# Changing a nanobody against an MTH865 family protein

A lone glycine, the one amino acid without a side chain, sits on a helix in a site crowded with charged residues, most of them acidic. The site belongs to our target, an MTH865 family protein from Euryarchaeota.

Target sequence: MGNIEEELREQFFEAFSPATYPISNQMDLVPTLPNGMSTRFESGDFSMTVIELSMRLSDKQDFPYETVEDLIEDLIDGMKEKGII

Starting nanobody (VHH) sequence: QVQLVESGGGLVQAGGTLKLSCAASGSISSLYKLAWYRQAPGKQRELVASIRRTGRTFYADSVKGRFTISKDNAENTLYLRMNSLKPEDTAVYYCKAVDRSEDSSEKYWGQGTQVTVSS

Predicted complex (target, then binder):
């Protein structure tokens, strides 16, 4: 059926690519997010906001991120390591 | 625990070449990410280059085309080859390793090696 990883990568790219890189912390992302920390990502039954992801993945972050691609790879890897996806 | 020891720093004339090594106390093949950082006097530590477990590399704009990061899993060693060195590259260079587990992300730093580029 649908590939949750592919769908989330697309949504992450659209949400996070407008930020100014490099980003030194998660707050650098907020000004360009559609709904700030409440911005929501969905795929099938999966549904999480930026703040929920931040809380679940706080120990997986390795700032700074020089590009949106590096950020997305860490998010996806962290979600897999935590069993979220 | 991973211990990291840098070597290969020194004094070199502008335009010269150095190769830094970072020997790890254990296997590096499963580590999530390995990186080189540098810190010049009075400045913040900055990322120079990184290499992920997948082999994907990243380079800071200031070093693109001049520096090459690589690793040797059999020798458990991370490298940074630095060509066309400039006085602006003068800094202490640090090796970093990131290991990830289900519950945490472990980060390890070396003690650093000095690189000085004279004009």
């Amino acid at each position: 059926m649908g590939n949750i990883e592919e769908e989330l990568r697309e949504q992450f790219f659209e949400a996070f690519s407008p930020a100014t890189y490099p980003i030194s912390n998660q707050m650098d992302l907020v000004p360009t997010l559609p709904n700030g920390m409440s911005t929501r990502f969905e795929s099938g039954d999966f549904s999480m906001t930026v703040i929920e992801l931040s809380m679940r993945l706080s120990d997986k972050q390795d700032f700074p991120y020089e590009t949106v691609e590096d950020l997305i790879e860490d998010l996806i890897d962290g979600m897999k390591e935590k069993g979220i996806i | 625990q991973v211990q990291l020891v840098e070597s290969g720093g020194g004094l070199v004339q502008a335009g010269g070449t150095l190769k830094l090594s970072c020997a790890a106390s254990g296997s590096i093949s499963s580590l999530y990410k390995l990186a080189w950082y540098r810190q010049a006097p009075g400045k913040q530590r900055e990322l120079v280059a990184s290499i992920r477990r997948t082999g994907r590399t990243f380079y800071a704009d200031s070093v693109k085309g001049r520096f090459t990061i690589s690793k040797d899993n059999a020798e458990n060693t991370l490298y940074l080859r630095m060509n066309s060195l400039k006085p602006e590259d003068t800094a202490v260079y640090y090796c970093k390793a990131v290991d990830r587990s289900e519950d945490s992300s472990e980060k390890y730093w070396g003690q650093g090696t000095q690189v000085t580029v004279s004009s």

Every structure here was predicted, and every verdict on binding was computed from those structures rather than measured. A script chose the changes, and each mutant was built on and compared with the best design so far, called the working design. Residues are numbered sequentially along each chain, not by an antibody scheme. All changes were in the nanobody, whose binding loops are CDR1, CDR2 and CDR3.

## Mutant 1: R52K

R52K exchanged arginine for lysine in CDR2. The starting nanobody could not be placed reliably on the target, so what R52 touched was unknown. When R52K was applied, contact with the target was expected to weaken. The mutant's placement was also uncertain, but keeping the positive charge apparently was not enough.

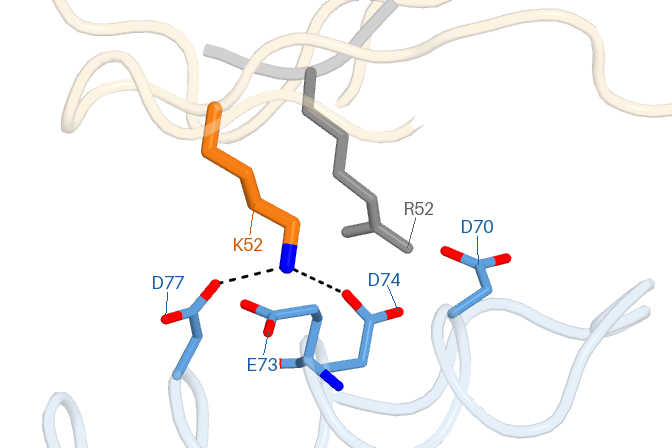
R52K near target D70, E73, D74 and D77, with the old side chain in gray, the new one in orange and target residues in blue. Only one of the repeated predictions is pictured each time, with dashes for its possible hydrogen bonds; the discussion ignores those that don't recur across predictions.

## Mutant 2: R100K

R100K made the same exchange in CDR3, at another arginine with no established partners. Following this change, predicted binding was reduced. No dependable structure emerged to explain why, and R100 stayed.

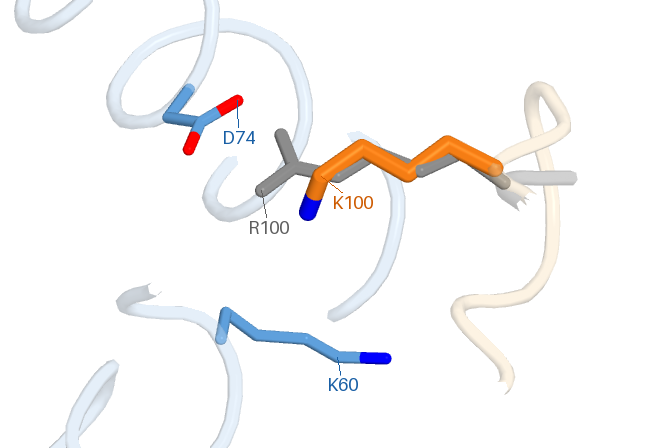
R100K near target K60 and D74, with the old binder laid onto the new pose.

## Mutant 3: S101N+K107N

S101N+K107N put asparagines at two CDR3 positions whose contacts were unknown. Per the model, the pair probably lowered affinity for the target. It cost the binder a positive charge, but with two changes and no clear binding geometry, neither could be blamed alone.

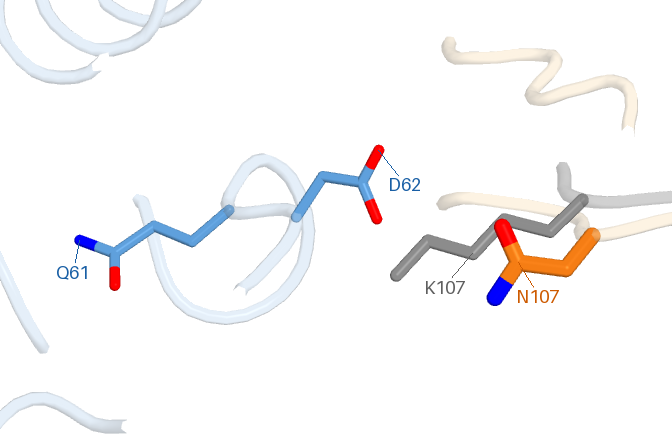
The K107N change beside target Q61 and D62.

## Mutant 4: R52H+R56D

R52H+R56D replaced two CDR2 arginines, neither with known contacts, by histidine and aspartate. The short version of the prediction: likely worse binding. The complex remained uncertain, though a shift toward negative charge would plausibly be unwelcome on so acidic a target.

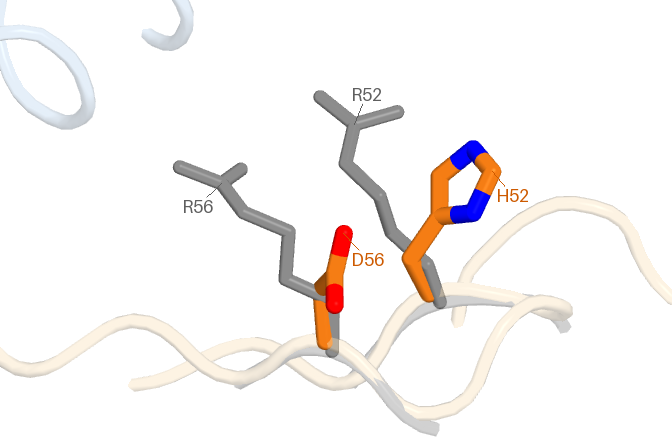
R52H+R56D with the old binder laid onto the new pose and no target residue close enough to draw.

## Mutant 5: S104G

S104G removed the side chain of a CDR3 serine whose role was unknown. With S104G in place, the binder appeared to underperform the working design in the model. Glycine can loosen a loop, but there was no reliable structure in which to check that idea.

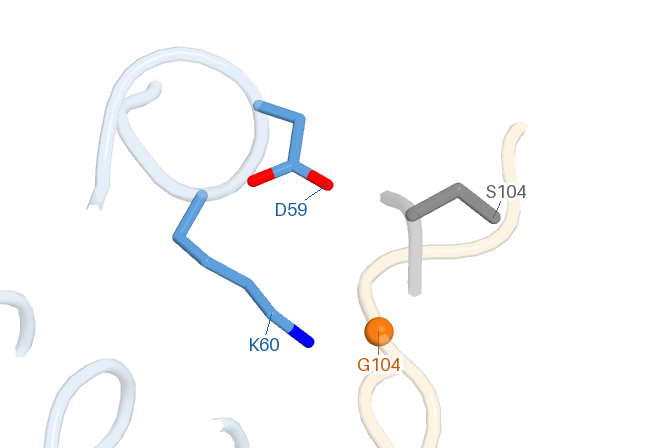
S104G near target D59 and K60.

## Mutant 6: R52K+E102V

R52K+E102V combined a lysine in CDR2 with a valine in CDR3, where neither old residue had assignable contacts. When both were applied, the hold on the target was predicted to weaken. Placement stayed unresolved, and all that could be said was that E102V had not rescued R52K.

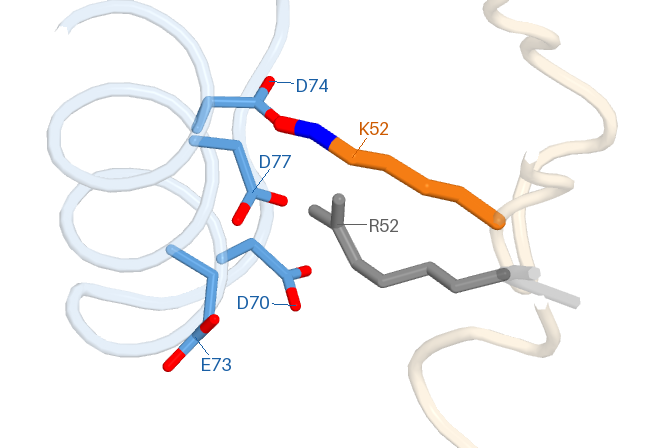
The R52K change among target D70, E73, D74 and D77.

## Mutant 7: D103W+K107E

D103W+K107E added a bulky aromatic ring and reversed a charge in CDR3, again at positions without known partners. Following these changes, computed binding was reduced. The model offered no trustworthy contacts to account for the loss.

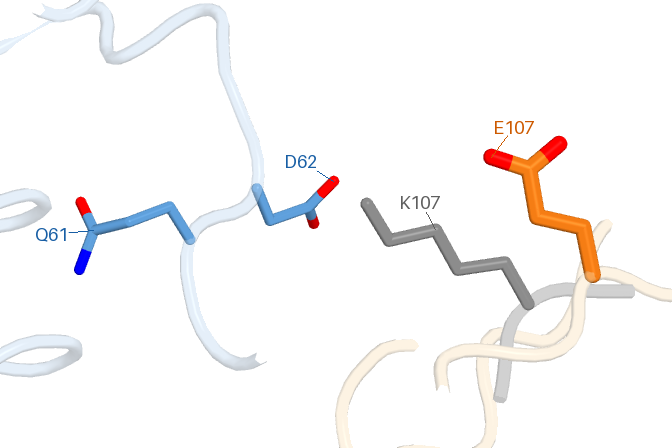
The K107E change beside target Q61 and D62.

## Mutant 8: R100H

R100H replaced the CDR3 arginine, its contacts still unknown, with a small, mostly neutral ring. Per the model, R100H probably lowered affinity. This mutant could not be positioned with confidence either, and the starting sequence remained the working design.

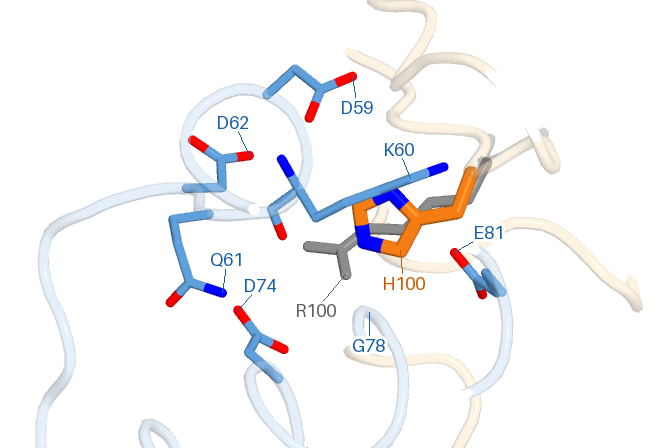
R100H with surrounding target residues, including K60, D74, G78 and E81.

## Mutant 9: F58L+S105T

F58L+S105T traded a CDR2 phenylalanine for leucine and added a methyl group to a CDR3 serine. Neither old residue had a defined partner. In short, the prediction was likely better binding, and this mutant became the working design.

The nanobody now had a credible position on the target. Its L58 rested against target E69 and D70, while its T105 hydrogen-bonded to the backbone of target D59. Leucine may have fitted the helix better than a rigid ring, or threonine may have steadied CDR3, but the two effects could not be separated.

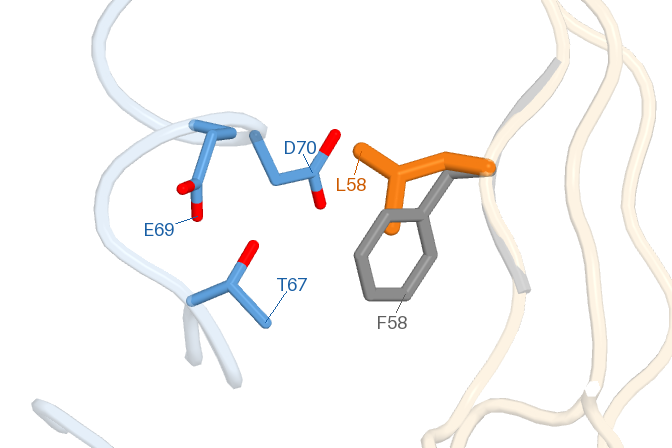
The F58L change near target T67, E69 and D70, with the old binder laid onto the new pose.

## Mutant 10: K107R

K107R altered a CDR3 lysine that lay against target D62 and formed a salt bridge with it, a close pairing of opposite charges. With K107R in place, the binder appeared to roughly match the working design in predicted binding, so K107 stayed.

Arginine kept the bridge and added hydrogen bonds to the backbone of target D59 and Q61. Elsewhere, binder Y32 lost its packing against target D74, and binder E46 came near the similarly charged target E66. The gains and losses may have cancelled.

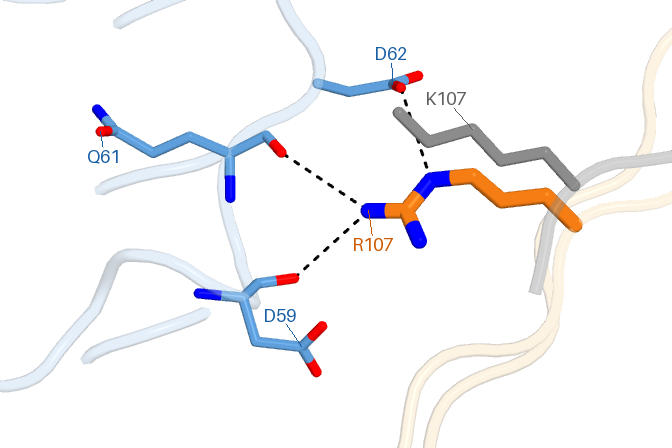
K107R beside target D59, Q61 and D62.

## Mutant 11: Y32R+R52K

Y32R+R52K changed two residues facing the same helix. In CDR1, Y32 both hydrogen-bonded to and leaned on target D74 and D77. Binder R52 formed salt bridges with target D70, D74 and D77, hydrogen-bonded to the D70 backbone and lay against E73.

When the pair was applied, contact with the target was expected to weaken. The model could no longer place the binder reliably. Extra positive charge apparently did not replace those specific interactions, though the share due to Y32R was unclear.

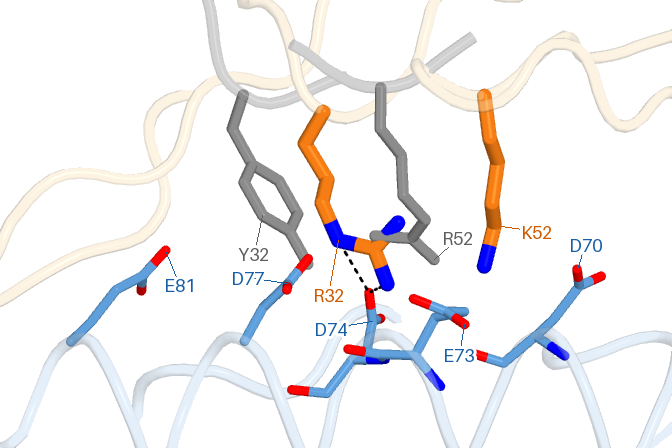
Y32R+R52K facing target D70, E73, D74, D77 and E81.

## Mutant 12: R100T

R100T shortened a CDR3 residue in mixed surroundings. R100 formed a salt bridge with target E81, pressed against target K60 and hydrogen-bonded to its backbone, but also sat close to that lysine's positive charge.

Following R100T, modelled binding was reduced, and the binder's position became uncertain. Threonine removed the repulsion but was probably too short to preserve the useful contacts.

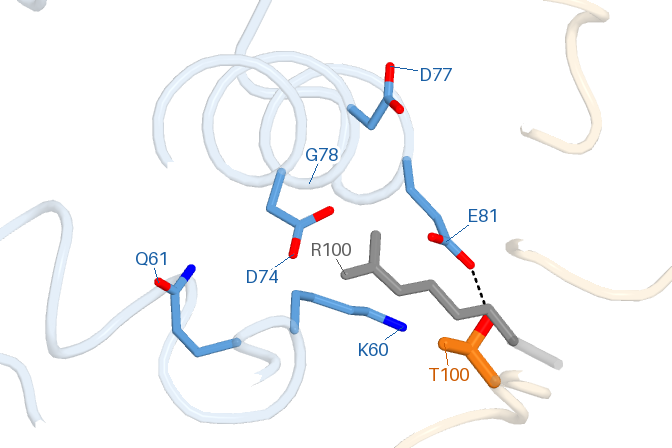
R100T near target K60, D77, G78 and E81.

## Mutant 13: R100W

R100W put tryptophan in place of the same arginine, which spanned target K60 and E81. Per the model, R100W probably boosted affinity by a large margin, and it joined the working design.

W100 nestled against target K60, D77, E81 and G78, the site's lone glycine. Hydrogen bonds also appeared from the backbone of binder E102 to target E81, and from binder T105 and the S104 backbone to target K60.

Glycine leaves room on a helix surface, and the broad indole ring likely covered that spot while avoiding repulsion from K60. Lysine, histidine and threonine all offer less flat surface, which fits their poorer showing, although the first two were tried on the starting sequence.

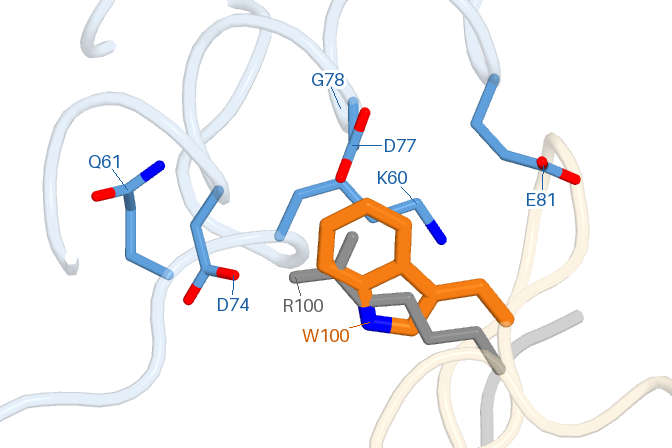
R100W near target K60, D77, G78 and E81.

## Mutant 14: K96E

K96E reversed the charge of a CDR3 lysine that formed a salt bridge with target D62. The short version from the model: likely far worse binding. No convincing complex remained. The change presumably turned attraction into repulsion at an important anchor, and K96 was kept.

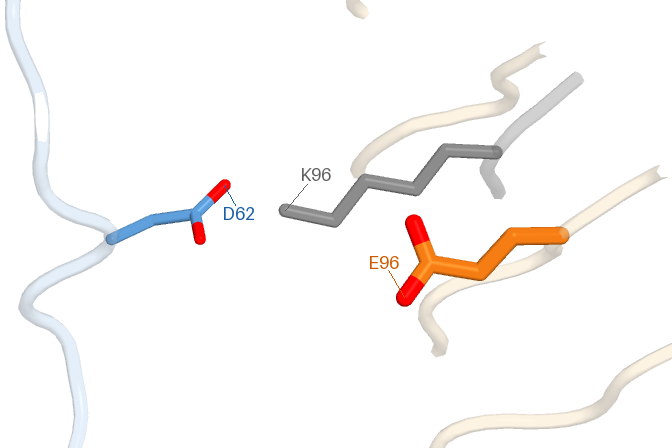
K96E beside target D62.

## Mutant 15: R53H+V98Q

R53H+V98Q changed two lightly engaged residues: R53 in CDR2 only grazed target E81, and V98 in CDR3 just reached target D62. With both in place, the binder was predicted to underperform the working design.

H53 brushed target D77, and Q98 sat more fully against target D62. Losing a positive charge or crowding D62 might have hurt, but the contacts did not settle the matter.

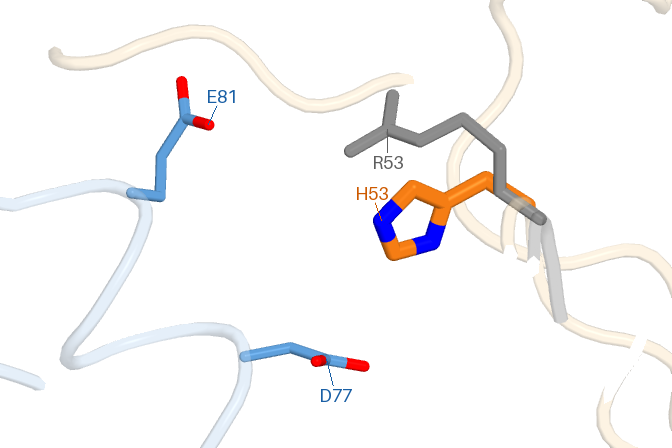
The R53H change near target D77 and E81.

## Mutant 16: L58K+S101E

L58K+S101E introduced two charges. Binder L58 had rested on target E69 and D70, and the backbone of binder S101 had hydrogen-bonded to target K60. When these changes were applied, the interaction was expected to weaken.

K58 only skimmed the two acids and made no salt bridge, while E101 kept the backbone bond. Binder R52 lost its hydrogen bond to the target D70 backbone, and binder E102 lost backbone bonds to target E81 and K82. Poorer CDR2 packing or the added acid could each have contributed.

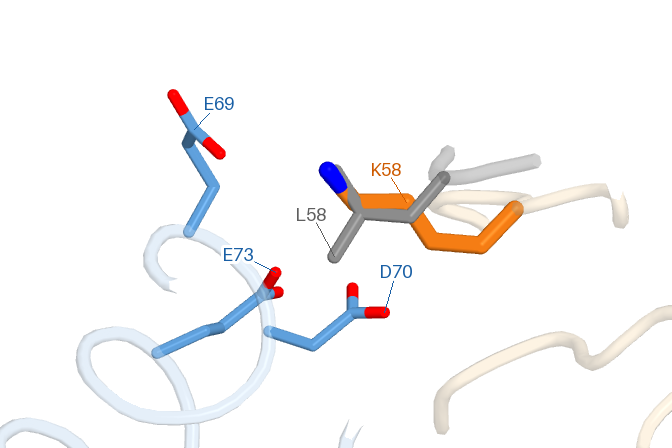
The L58K change near target E69, D70 and E73.

## Mutant 17: R52K

R52K was now made on a design with defined contacts. R52 formed salt bridges with target D70 and D74, hydrogen-bonded to the D70 backbone and lay along target E73. Following R52K, predicted binding was reduced.

Lysine paired with target D74 and D77 but gave up D70 and E73. Its single amino group probably could not reach as many partners at once as arginine's wide, flat guanidinium group.

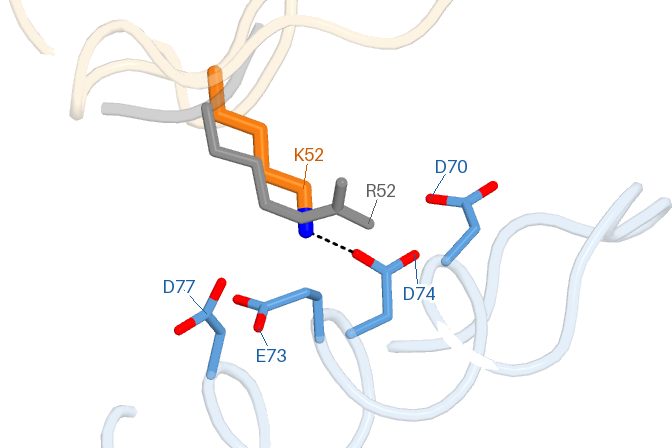
R52K among target D70, E73, D74 and D77.

## Mutant 18: S101T

S101T added a methyl group to the CDR3 serine whose backbone hydrogen-bonded to target K60. Per the model, S101T probably raised affinity, and it was carried into the working design.

T101 made the same bond. Meanwhile, binder E102 lost its backbone bonds to target E81 and K82, and binder T105 lost its bond to target K60, so the contacts did not explain the gain. The branched side chain may have favored a useful loop shape.

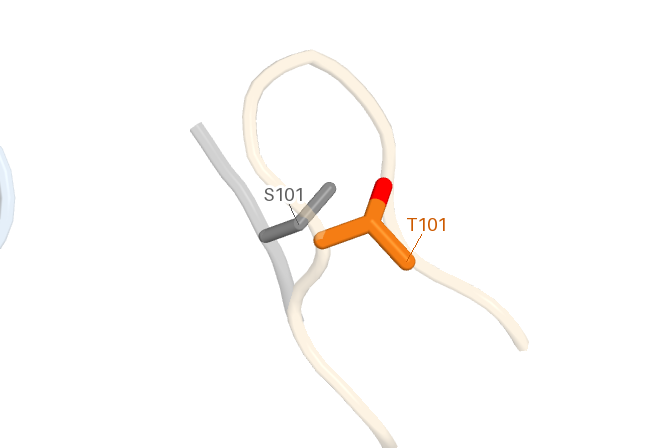
S101T with the old binder laid onto the new pose and no target residue close enough to draw.

## Mutant 19: R52H

R52H replaced the CDR2 arginine that still bridged target D70 and D74, bonded to the D70 backbone and touched E73. With R52H in place, the binder appeared to fall far below the working design in predicted binding.

Histidine kept only the packing against target E73. Binder L58 gained contact with target E69, and binder E46 approached the like charge of target E66. Histidine was probably too short and too weakly charged to hold the two aspartates, and R52 stayed.

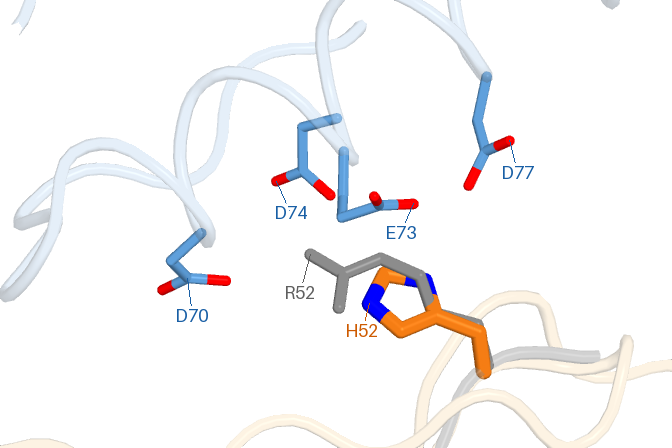
R52H among target D70, E73, D74 and D77.

## The final design: F58L+R100W+S101T+S105T

The best design overall was mutant 18, carrying F58L+R100W+S101T+S105T. Its predicted binding was far better than that of the start, and its interface was modelled with moderate confidence.

Final sequence: QVQLVESGGGLVQAGGTLKLSCAASGSISSLYKLAWYRQAPGKQRELVASIRRTGRTLYADSVKGRFTISKDNAENTLYLRMNSLKPEDTAVYYCKAVDWTEDSTEKYWGQGTQVTVSS

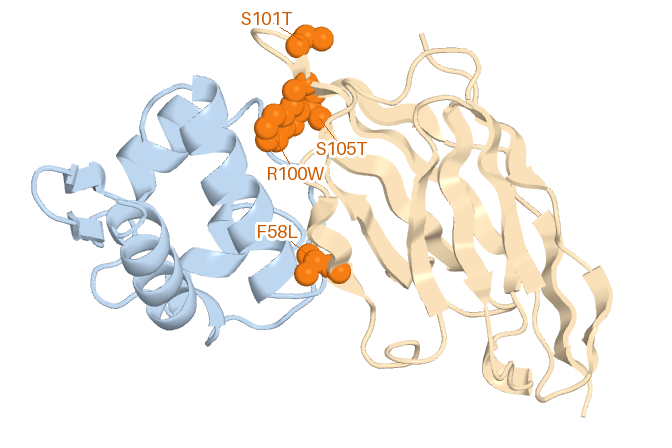
The whole final complex, with the target in pale blue, the binder in pale orange and the side chains that differ from the start as orange spheres.

## What this target wants from a binder

The predictions favored one large aromatic side chain supported by well-placed positive charges. The clearest preferences in the binder were tryptophan at 100, over target G78 and between K60, D77 and E81; arginine at 52, spanning target D70 and D74; and a positive lysine at 96, paired with target D62.

Threonine was favored at binder position 101, as was the combination of leucine at 58, against target D70, and threonine at 105, bonded to the target D59 backbone. Position 107 accepted either lysine or arginine opposite target D62.

Other binder residues completed the modelled interface but were never changed alone. Y32 hydrogen-bonded to target D74 and D77, while salt bridges linked K33 to target D62 and D74, R53 to target E81, and R56 to target E73, despite the nearby positive charge of target R9.

The predictions argued against an acid facing target D62, lysine or histidine at binder position 52, and lysine, histidine or threonine at 100. Nor did they reliably reward added positive charge: even on this acidic surface, a side chain seemed to need the reach and shape to meet its partners.